Substitutions in a minibinder against a DUF7793 domain-containing protein from Ignavibacteriota

The target is a DUF7793 domain-containing protein from Ignavibacteriota, and the sequence used here may be one domain of it. The binder is a minibinder of 64 residues. Every structure and every outcome below is a model's computed opinion of the interface, not a laboratory measurement, so whether any of these designs really binds is unknown.

Target sequence: MDDLNSKQPKLETDFATLEIDDDGIIHVKGKEGADVTKKDFKLLENWLTKLNLKKQIIFADRSQSYSHTFDAQKMLMNKKDITALAMFVTTPVKLELAEMAKDVYLRNFPVKVFTDKKEAIEWLRTFL

Starting binder sequence: MYELLFSIKKLMRRVKRDYPKGDKEAQIILKNLRPILRTLIYLIREASGDDDFSEFEEFLEELD

Predicted starting complex, target first:
């Protein structure tokens, strides 16, 4: 079918932007100061479901400072349909925070933390 | 899991100590850490039946 002629899918919300690149990798960028809720994640999941992606391969850009509520973290902890998640962070404190998130509630799928965007994308491409 | 509890507590203390009072980035870091701490306590309770986490209560009071 001719979806190849459309622009890349993009979703803009008050807490994040999502884009699907040409390889089908989901780029999520959280917005400064956002506190992402369970309802926010359900909105993202509904949108992704409409796209019928074969794999959920996610690049999470955490260069802006944002947080997740307890219920949002529980929702992520229980997800098993993620193929791989790369978390990109820009400071040592955010690196420690991302590693703690990885060890506590992002345990059911491949997760890796990066300080270099190119390395994160290269790693994610190994799951295509 | 108990070592990770103390690591989270230490990071929260370090952020409170090292950032200016009212710093927005520090507030967001702590806002992320409190639910992580709550989730880890939940996991330990589920696994072990231990329910005495009183030394972490001050760090949890700012949740939600």
């Amino acid at each position: 079918m001719d979806d190849l002629n459309s622009k890349q899918p993009k979703l803009e919300t008050d807490f994040a932007t999502l884009e699907i690149d040409d390889d089908g990798i989901i780029h999520v960028k959280g917005k400064e100061g956002a506190d992402v809720t369970k309802k926010d994640f359900k909105l993202l999941e509904n949108w992704l479901t409409k796209l019928n992606l074969k794999k959920q391969i996610i690049f999470a850009d955490r260069s802006q400072s944002y947080s997740h509520t307890f219920d949002a973290q529980k929702m992520l902890m229980n997800k098993k349909d993620i193929t791989a998640l790369a978390m990109f962070v820009t400071t040592p404190v955010k690196l420690e925070l991302a590693e703690m998130a990885k060890d506590v509630y992002l345990r059911n799928f491949p997760v890796k933390v990066f300080t270099d965007k190119k390395e994160a994308i290269e790693w994610l491409r190994t799951f295509l | 899991m108990y070592e990770l509890l103390f690591s989270i507590k230490k990071l929260m203390r370090r952020v409170k100590r090292d950032y200016p009072k009212g710093d927005k980035e520090a507030q967001i870091i702590l806002k992320n850490l409190r639910p992580i701490l709550r989730t880890l306590i939940y996991l330990i309770r589920e696994a072990s039946g231990d329910d005495d986490f009183s030394e972490f209560e001050e760090f949890l009071e700012e949740l939600d």

The site on the target combined helices and loops. One helical stretch offered Phe70, Gln73, Lys74 and Met77, and another ran from Val93 to Tyr105, with Leu97, Met100, Ala101 and Val104 forming a greasy surface. Around these lay polar and charged loop residues, among them Glu32, Asp35, Ser65, Ser67 and His68. The starting binder met this site with two helices. Leu4, Ile8, Leu11 and Arg14 reached over from the first, while the second supplied a longer row from Ile28 to Leu43. Each mutant below was compared with the current lead, the best design so far, which at first was the starting binder.

The first mutant had glycine in place of Phe6, in the binder's first helix. Phe6 had no steady contact with the target, despite its large aromatic ring. The modelled interaction stayed level, and the starting binder remained the current lead. Gly6 touched nothing on the target either, so there was probably little at the interface for this substitution to remove. The only new contact was elsewhere, between the binder's Pro35 and the target's Gln73.

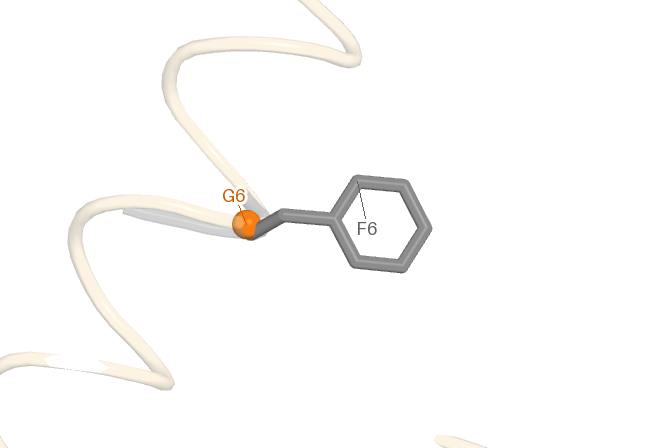
Glycine in place of Phe6, with the old side chain in gray and the new residue in orange; target residues would be blue, but none is close enough to be drawn. Only one of the repeated predictions is pictured each time, with dashes for its possible hydrogen bonds; the discussion ignores those that don't recur across predictions.

The second mutant had arginine in place of Lys31, in the second helix. Lys31 packed against the target's Asp35 and Ser67 and formed a salt bridge with Asp35. The substitution was expected to help, and the mutant became the current lead. Arg31 kept the salt bridge and added hydrogen bonds to Ser67 and to the backbone of Gly33 and Ala34. A likely reason is that arginine carries the same positive charge as lysine but can form more hydrogen bonds, which suits a polar loop.

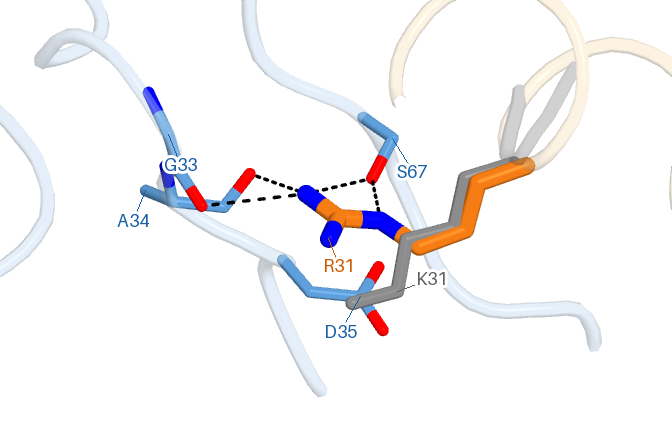
Arginine in place of Lys31, near the target's Gly33, Ala34, Asp35 and Ser67.

The third mutant had alanine in place of Pro35, one turn further along the same helix. In the current lead, Pro35 packed on the target's Phe70 and Gln73. The modelled interaction got stronger, and this mutant, which also carried Arg31, took over as the current lead. Ala35 itself touched only Thr69, but its neighbors shifted. Thr39 now packed on Phe70 and hydrogen-bonded to Gln73, though it let go of Met77, and Ile28 reached Gly33. Asn32 lost two hydrogen bonds, one to the backbone of Tyr66 and one from its own backbone to Gln73. Perhaps the smaller side chain let the surrounding residues settle better, but the contacts show both gains and losses and don't settle the matter.

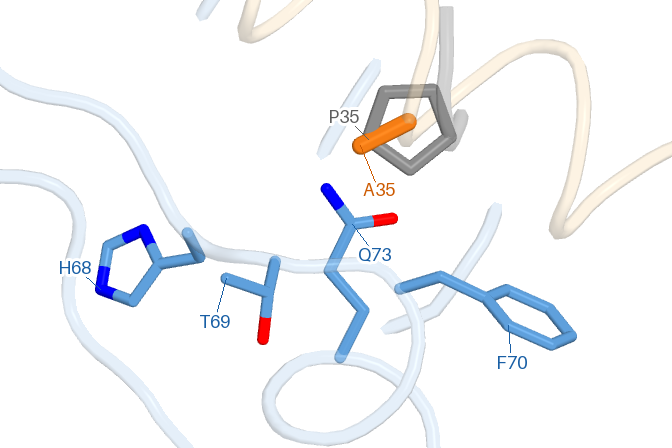
Alanine in place of Pro35, near the target's His68, Thr69, Phe70 and Gln73.

The fourth mutant had alanine in place of Glu25, near the start of the second helix. Glu25 formed a hydrogen bond with the target's Ser65 and a salt bridge with Lys94. Removing it was expected neither to help nor to hurt, and the current lead stood. Ala25 kept only a faint contact with Ser65. The model evidently gave this polar pairing little weight, perhaps because charged groups at an interface must give up water to meet.

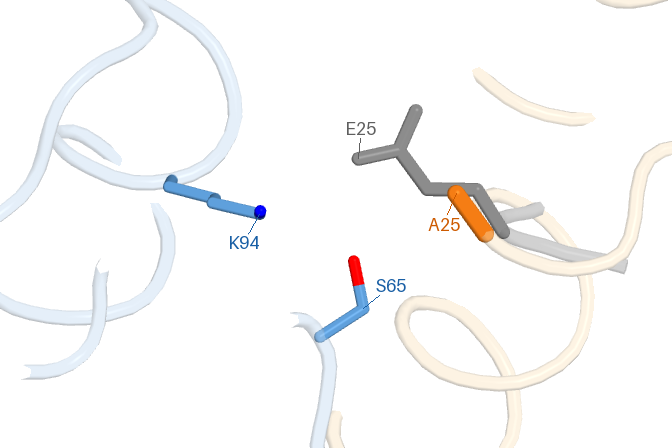
Alanine in place of Glu25, near the target's Ser65 and Lys94.

Next, glutamine took the place of Thr39, which packed on the target's Phe70 and Val104 and hydrogen-bonded to Gln73. The modelled strength hardly moved, so Thr39 was kept. Gln39 held all of those contacts and added packing on Lys74 and a hydrogen bond to the backbone of Phe70, while Ala35 lost its touch on Thr69. The longer polar side chain reached more of the target, but the extra contacts did not translate into a predicted gain.

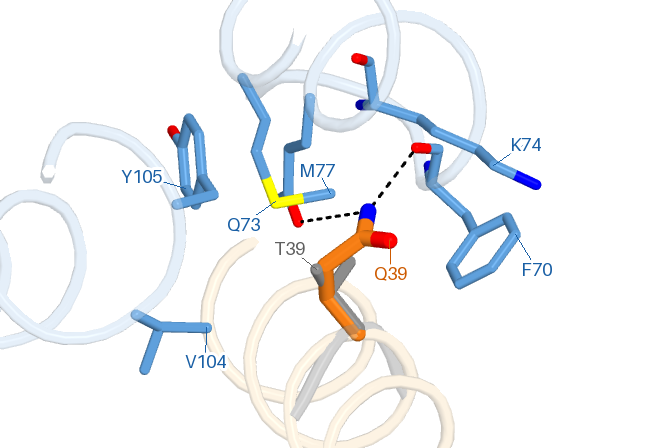
Glutamine in place of Thr39, near the target's Phe70, Gln73, Lys74, Met77, Val104 and Tyr105.

The sixth mutant had alanine in place of Ser7, in the first helix, where the serine only grazed the target's Met100. The prediction was a tie, and the current lead was unchanged. Ala7 grazed Met100 in the same way. Both side chains are small, so the swap probably offered the target nothing new.

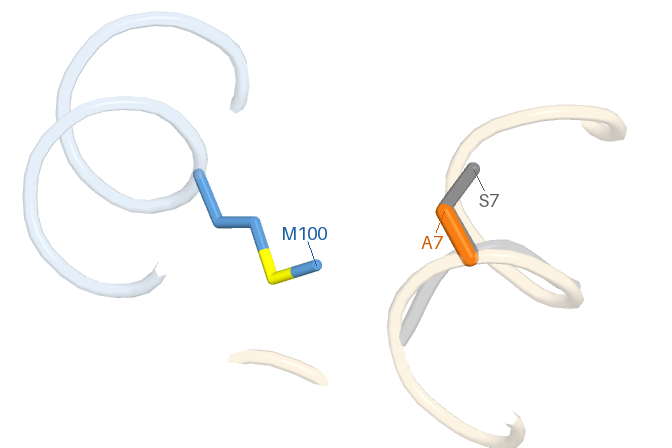
Alanine in place of Ser7, near the target's Met100.

In the seventh mutant, asparagine replaced Lys10, also in the first helix. Lys10 had no steady contact with the target. The substitution made no real difference to the modelled interaction, and Lys10 stayed. Asn10 found no steady partner either, so losing the positive charge here seems to have mattered little.

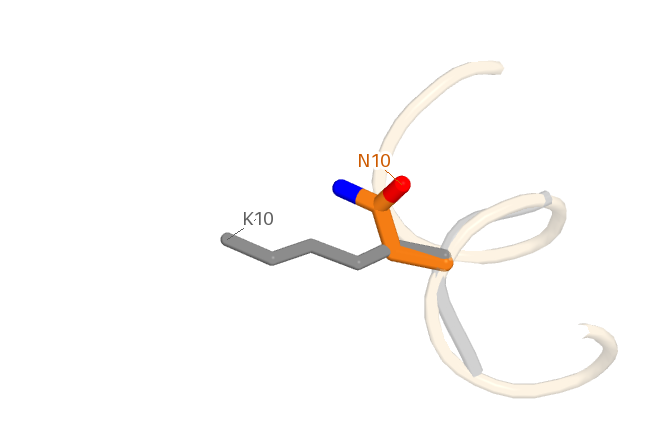
Asparagine in place of Lys10; no target residue is close enough to be drawn.

The eighth mutant had aspartate in place of Asn32, in the second helix. Asn32 packed on the target's Ser67 and Leu97 and hydrogen-bonded to the backbone of His68. The mutant came out even with the current lead, which was retained. Asp32 reproduced every one of these contacts. The two side chains are nearly the same size, which may explain why the new negative charge had no visible effect.

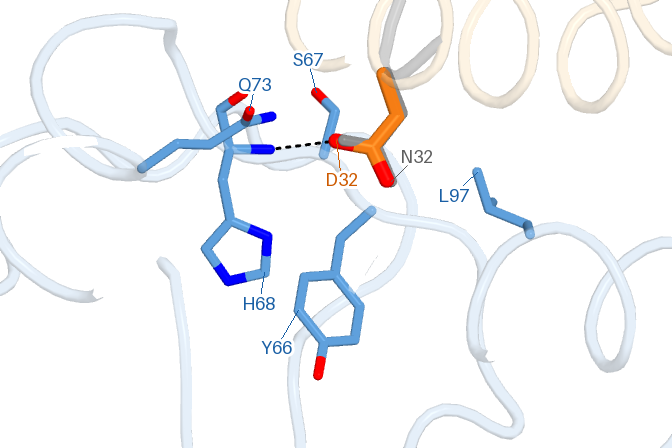
Aspartate in place of Asn32, near the target's Tyr66, Ser67, His68, Gln73 and Leu97.

The ninth mutant had threonine in place of Ile28, which packed on the target's Gly33, Ser65 and Tyr66. The modelled interaction was about as strong as before, and Ile28 was kept. Thr28 still packed on Ser65 and Tyr66 but no longer on Gly33. Nearby, Asn32 regained a hydrogen bond to the backbone of Tyr66, while the binder's Glu25 came close to the target's Glu32, a pairing of like charges. The smaller, more polar threonine seems to have been tolerated beside this largely polar loop.

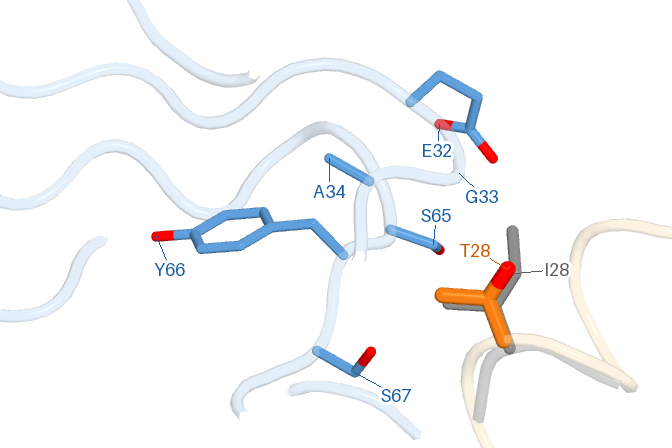
Threonine in place of Ile28, near the target's Glu32, Gly33, Ala34, Ser65, Tyr66 and Ser67.

The tenth mutant had glutamine in place of Arg14, in the first helix, where the arginine formed a salt bridge with the target's Glu96. Little change was expected from the substitution, and Arg14 stayed in the current lead. Gln14, which has no charge, made only slight contact with Glu96. The salt bridge therefore appears to have contributed little to the prediction.

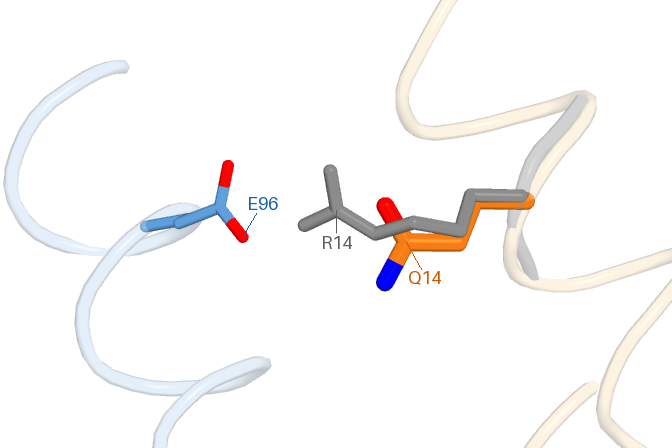
Glutamine in place of Arg14, near the target's Glu96.

The eleventh mutant changed the same position, with phenylalanine in place of Arg14 and its salt bridge to Glu96. Again the modelled interaction held steady, and the arginine was retained. Phe14 left Glu96 and packed on the target's Val93 instead. An aromatic ring can pair with a greasy neighbor, so one modest contact may simply have replaced another.

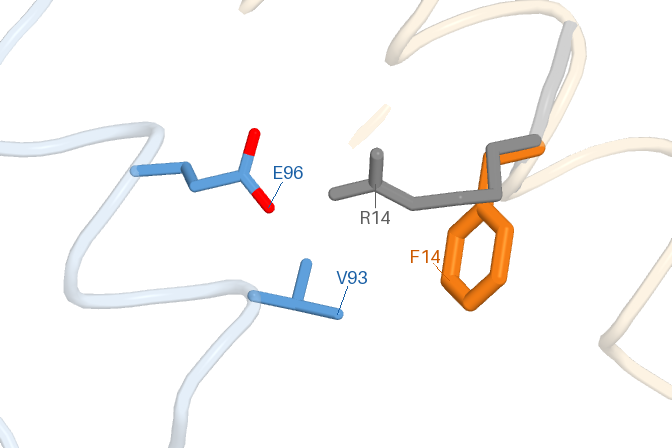
Phenylalanine in place of Arg14, near the target's Val93 and Glu96.

The twelfth mutant had arginine in place of Ile36, in the middle of the second helix. Ile36 packed on the target's Ala101, Val104 and Tyr105. The modelled interaction became far weaker, and the mutant was set aside. Arg36 still packed on those three residues and on Leu97, and even gained a hydrogen bond to the backbone of Leu97. However, it lay near the target's Arg62, another positive charge, and contacts were lost around it: Ile8 with Met100, Asn32 with Leu97, and Leu40 with Val104. The likely reason is that a long, charged side chain fits poorly in a greasy part of the interface.

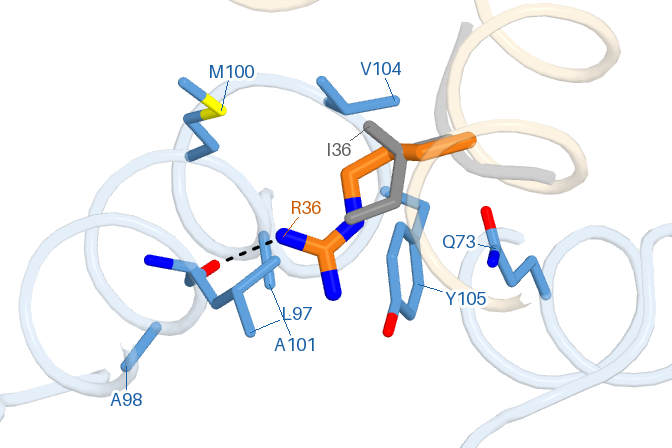
Arginine in place of Ile36, near the target's Gln73, Leu97, Ala98, Met100, Ala101, Val104 and Tyr105.

The thirteenth mutant had glutamate in place of Leu43, further along the second helix, where the leucine packed on the target's Met77 and Val104. The model saw no meaningful difference, and Leu43 remained. Glu43 still packed on Met77, lost Val104 and formed a salt bridge with the target's Arg107. Here a charge had an opposite charge to meet, which may have made up for the lost greasy contact.

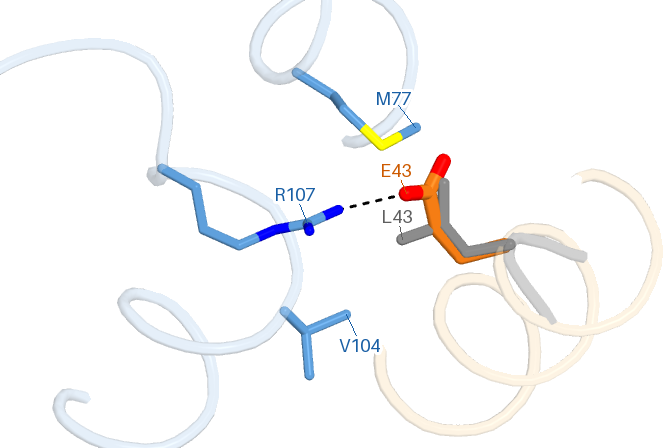
Glutamate in place of Leu43, near the target's Met77, Val104 and Arg107.

In the fourteenth mutant, phenylalanine replaced Tyr42, which packed on the target's Phe70 and Lys74. The two designs were predicted to be equivalent, and the tyrosine was kept. Phe42 packed on the same two residues. The substitution removes only a hydroxyl group and keeps the aromatic ring, which is probably the part that mattered for these contacts.

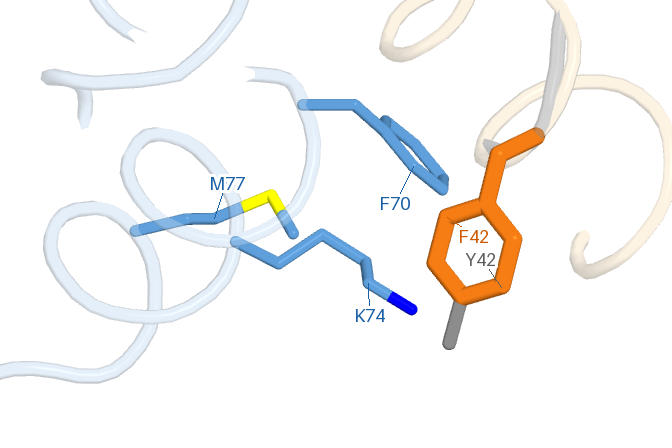
Phenylalanine in place of Tyr42, near the target's Phe70, Lys74 and Met77.

The fifteenth mutant had valine in place of Leu33, in the second helix, where the leucine packed on the target's Leu97. The substitution was expected to hurt, and the current lead was kept. Val33 still packed on Leu97, so the listed contacts do not explain the drop. Valine is shorter than leucine, and it may have filled the space less well.

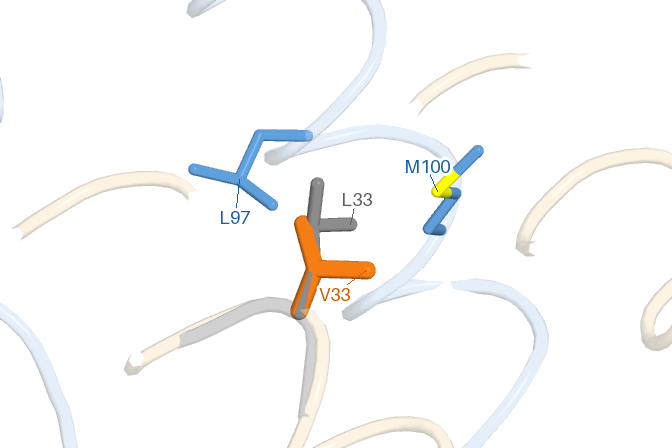
Valine in place of Leu33, near the target's Leu97 and Met100.

The sixteenth mutant returned to position 31, with lysine in place of Arg31, this time with Ala35 already present. Arg31 had its salt bridge with the target's Asp35 and its hydrogen bonds to Ser67 and the backbone of Gly33 and Ala34. The modelled interaction was much the same, and Arg31 stayed. Lys31 packed on Asp35 and Ser67 without the salt bridge or hydrogen bonds. The advantage of arginine seen beside Pro35 was thus not evident beside Ala35, and the contacts do not say why.

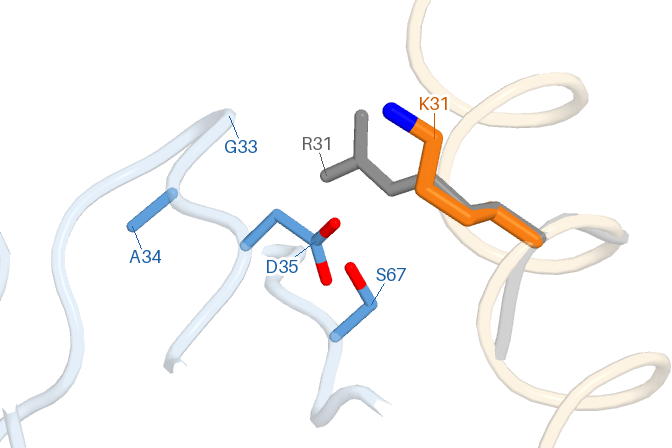
Lysine in place of Arg31, near the target's Gly33, Ala34, Asp35 and Ser67.

The best design overall was therefore the third mutant, which differed from the starting binder by arginine in place of Lys31 and alanine in place of Pro35. Its modelled interaction was stronger than that of the starting binder, and the model was confident of its interface.

Final binder sequence: MYELLFSIKKLMRRVKRDYPKGDKEAQIILRNLRAILRTLIYLIREASGDDDFSEFEEFLEELD

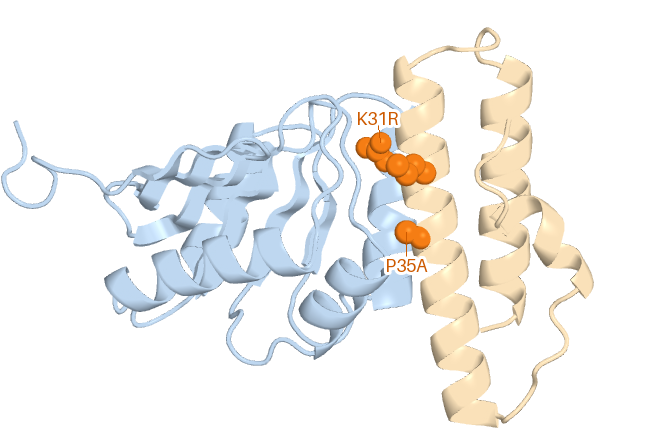
The whole final complex, with the target in pale blue, the binder in pale orange, and the side chains that differ from the start as orange spheres.

For this target, the predictions favor a greasy core on the binder's second helix. Position 36 matters most among those tested: it faces the target's Ala101, Val104 and Tyr105, and isoleucine was far better there than arginine. Position 33, against Leu97, favors leucine over the shorter valine. Leu4, Ile8, Leu11, Ile29 and Leu40 also make greasy contacts, but they were not varied, so their importance is untested.

At position 35, the small alanine was favored over proline. At position 31, a positive side chain suits Asp35 and the nearby loop. Arginine was favored over lysine while proline sat at 35 but not clearly once alanine was there, and no uncharged residue was tried.

Other positions look permissive in the model. Position 14 accepted arginine, glutamine or phenylalanine, and position 43 accepted leucine or glutamate. Single substitutions at 25, 28, 32, 39 and 42 also changed little, even where polar contacts were lost or gained. What the predictions most clearly warn against is placing a positive charge in the greasy center at 36, and, to a lesser degree, trimming the leucine at 33. A longer list of contacts is not a reliable guide by itself, since glutamine at 39 gained contacts without a predicted benefit.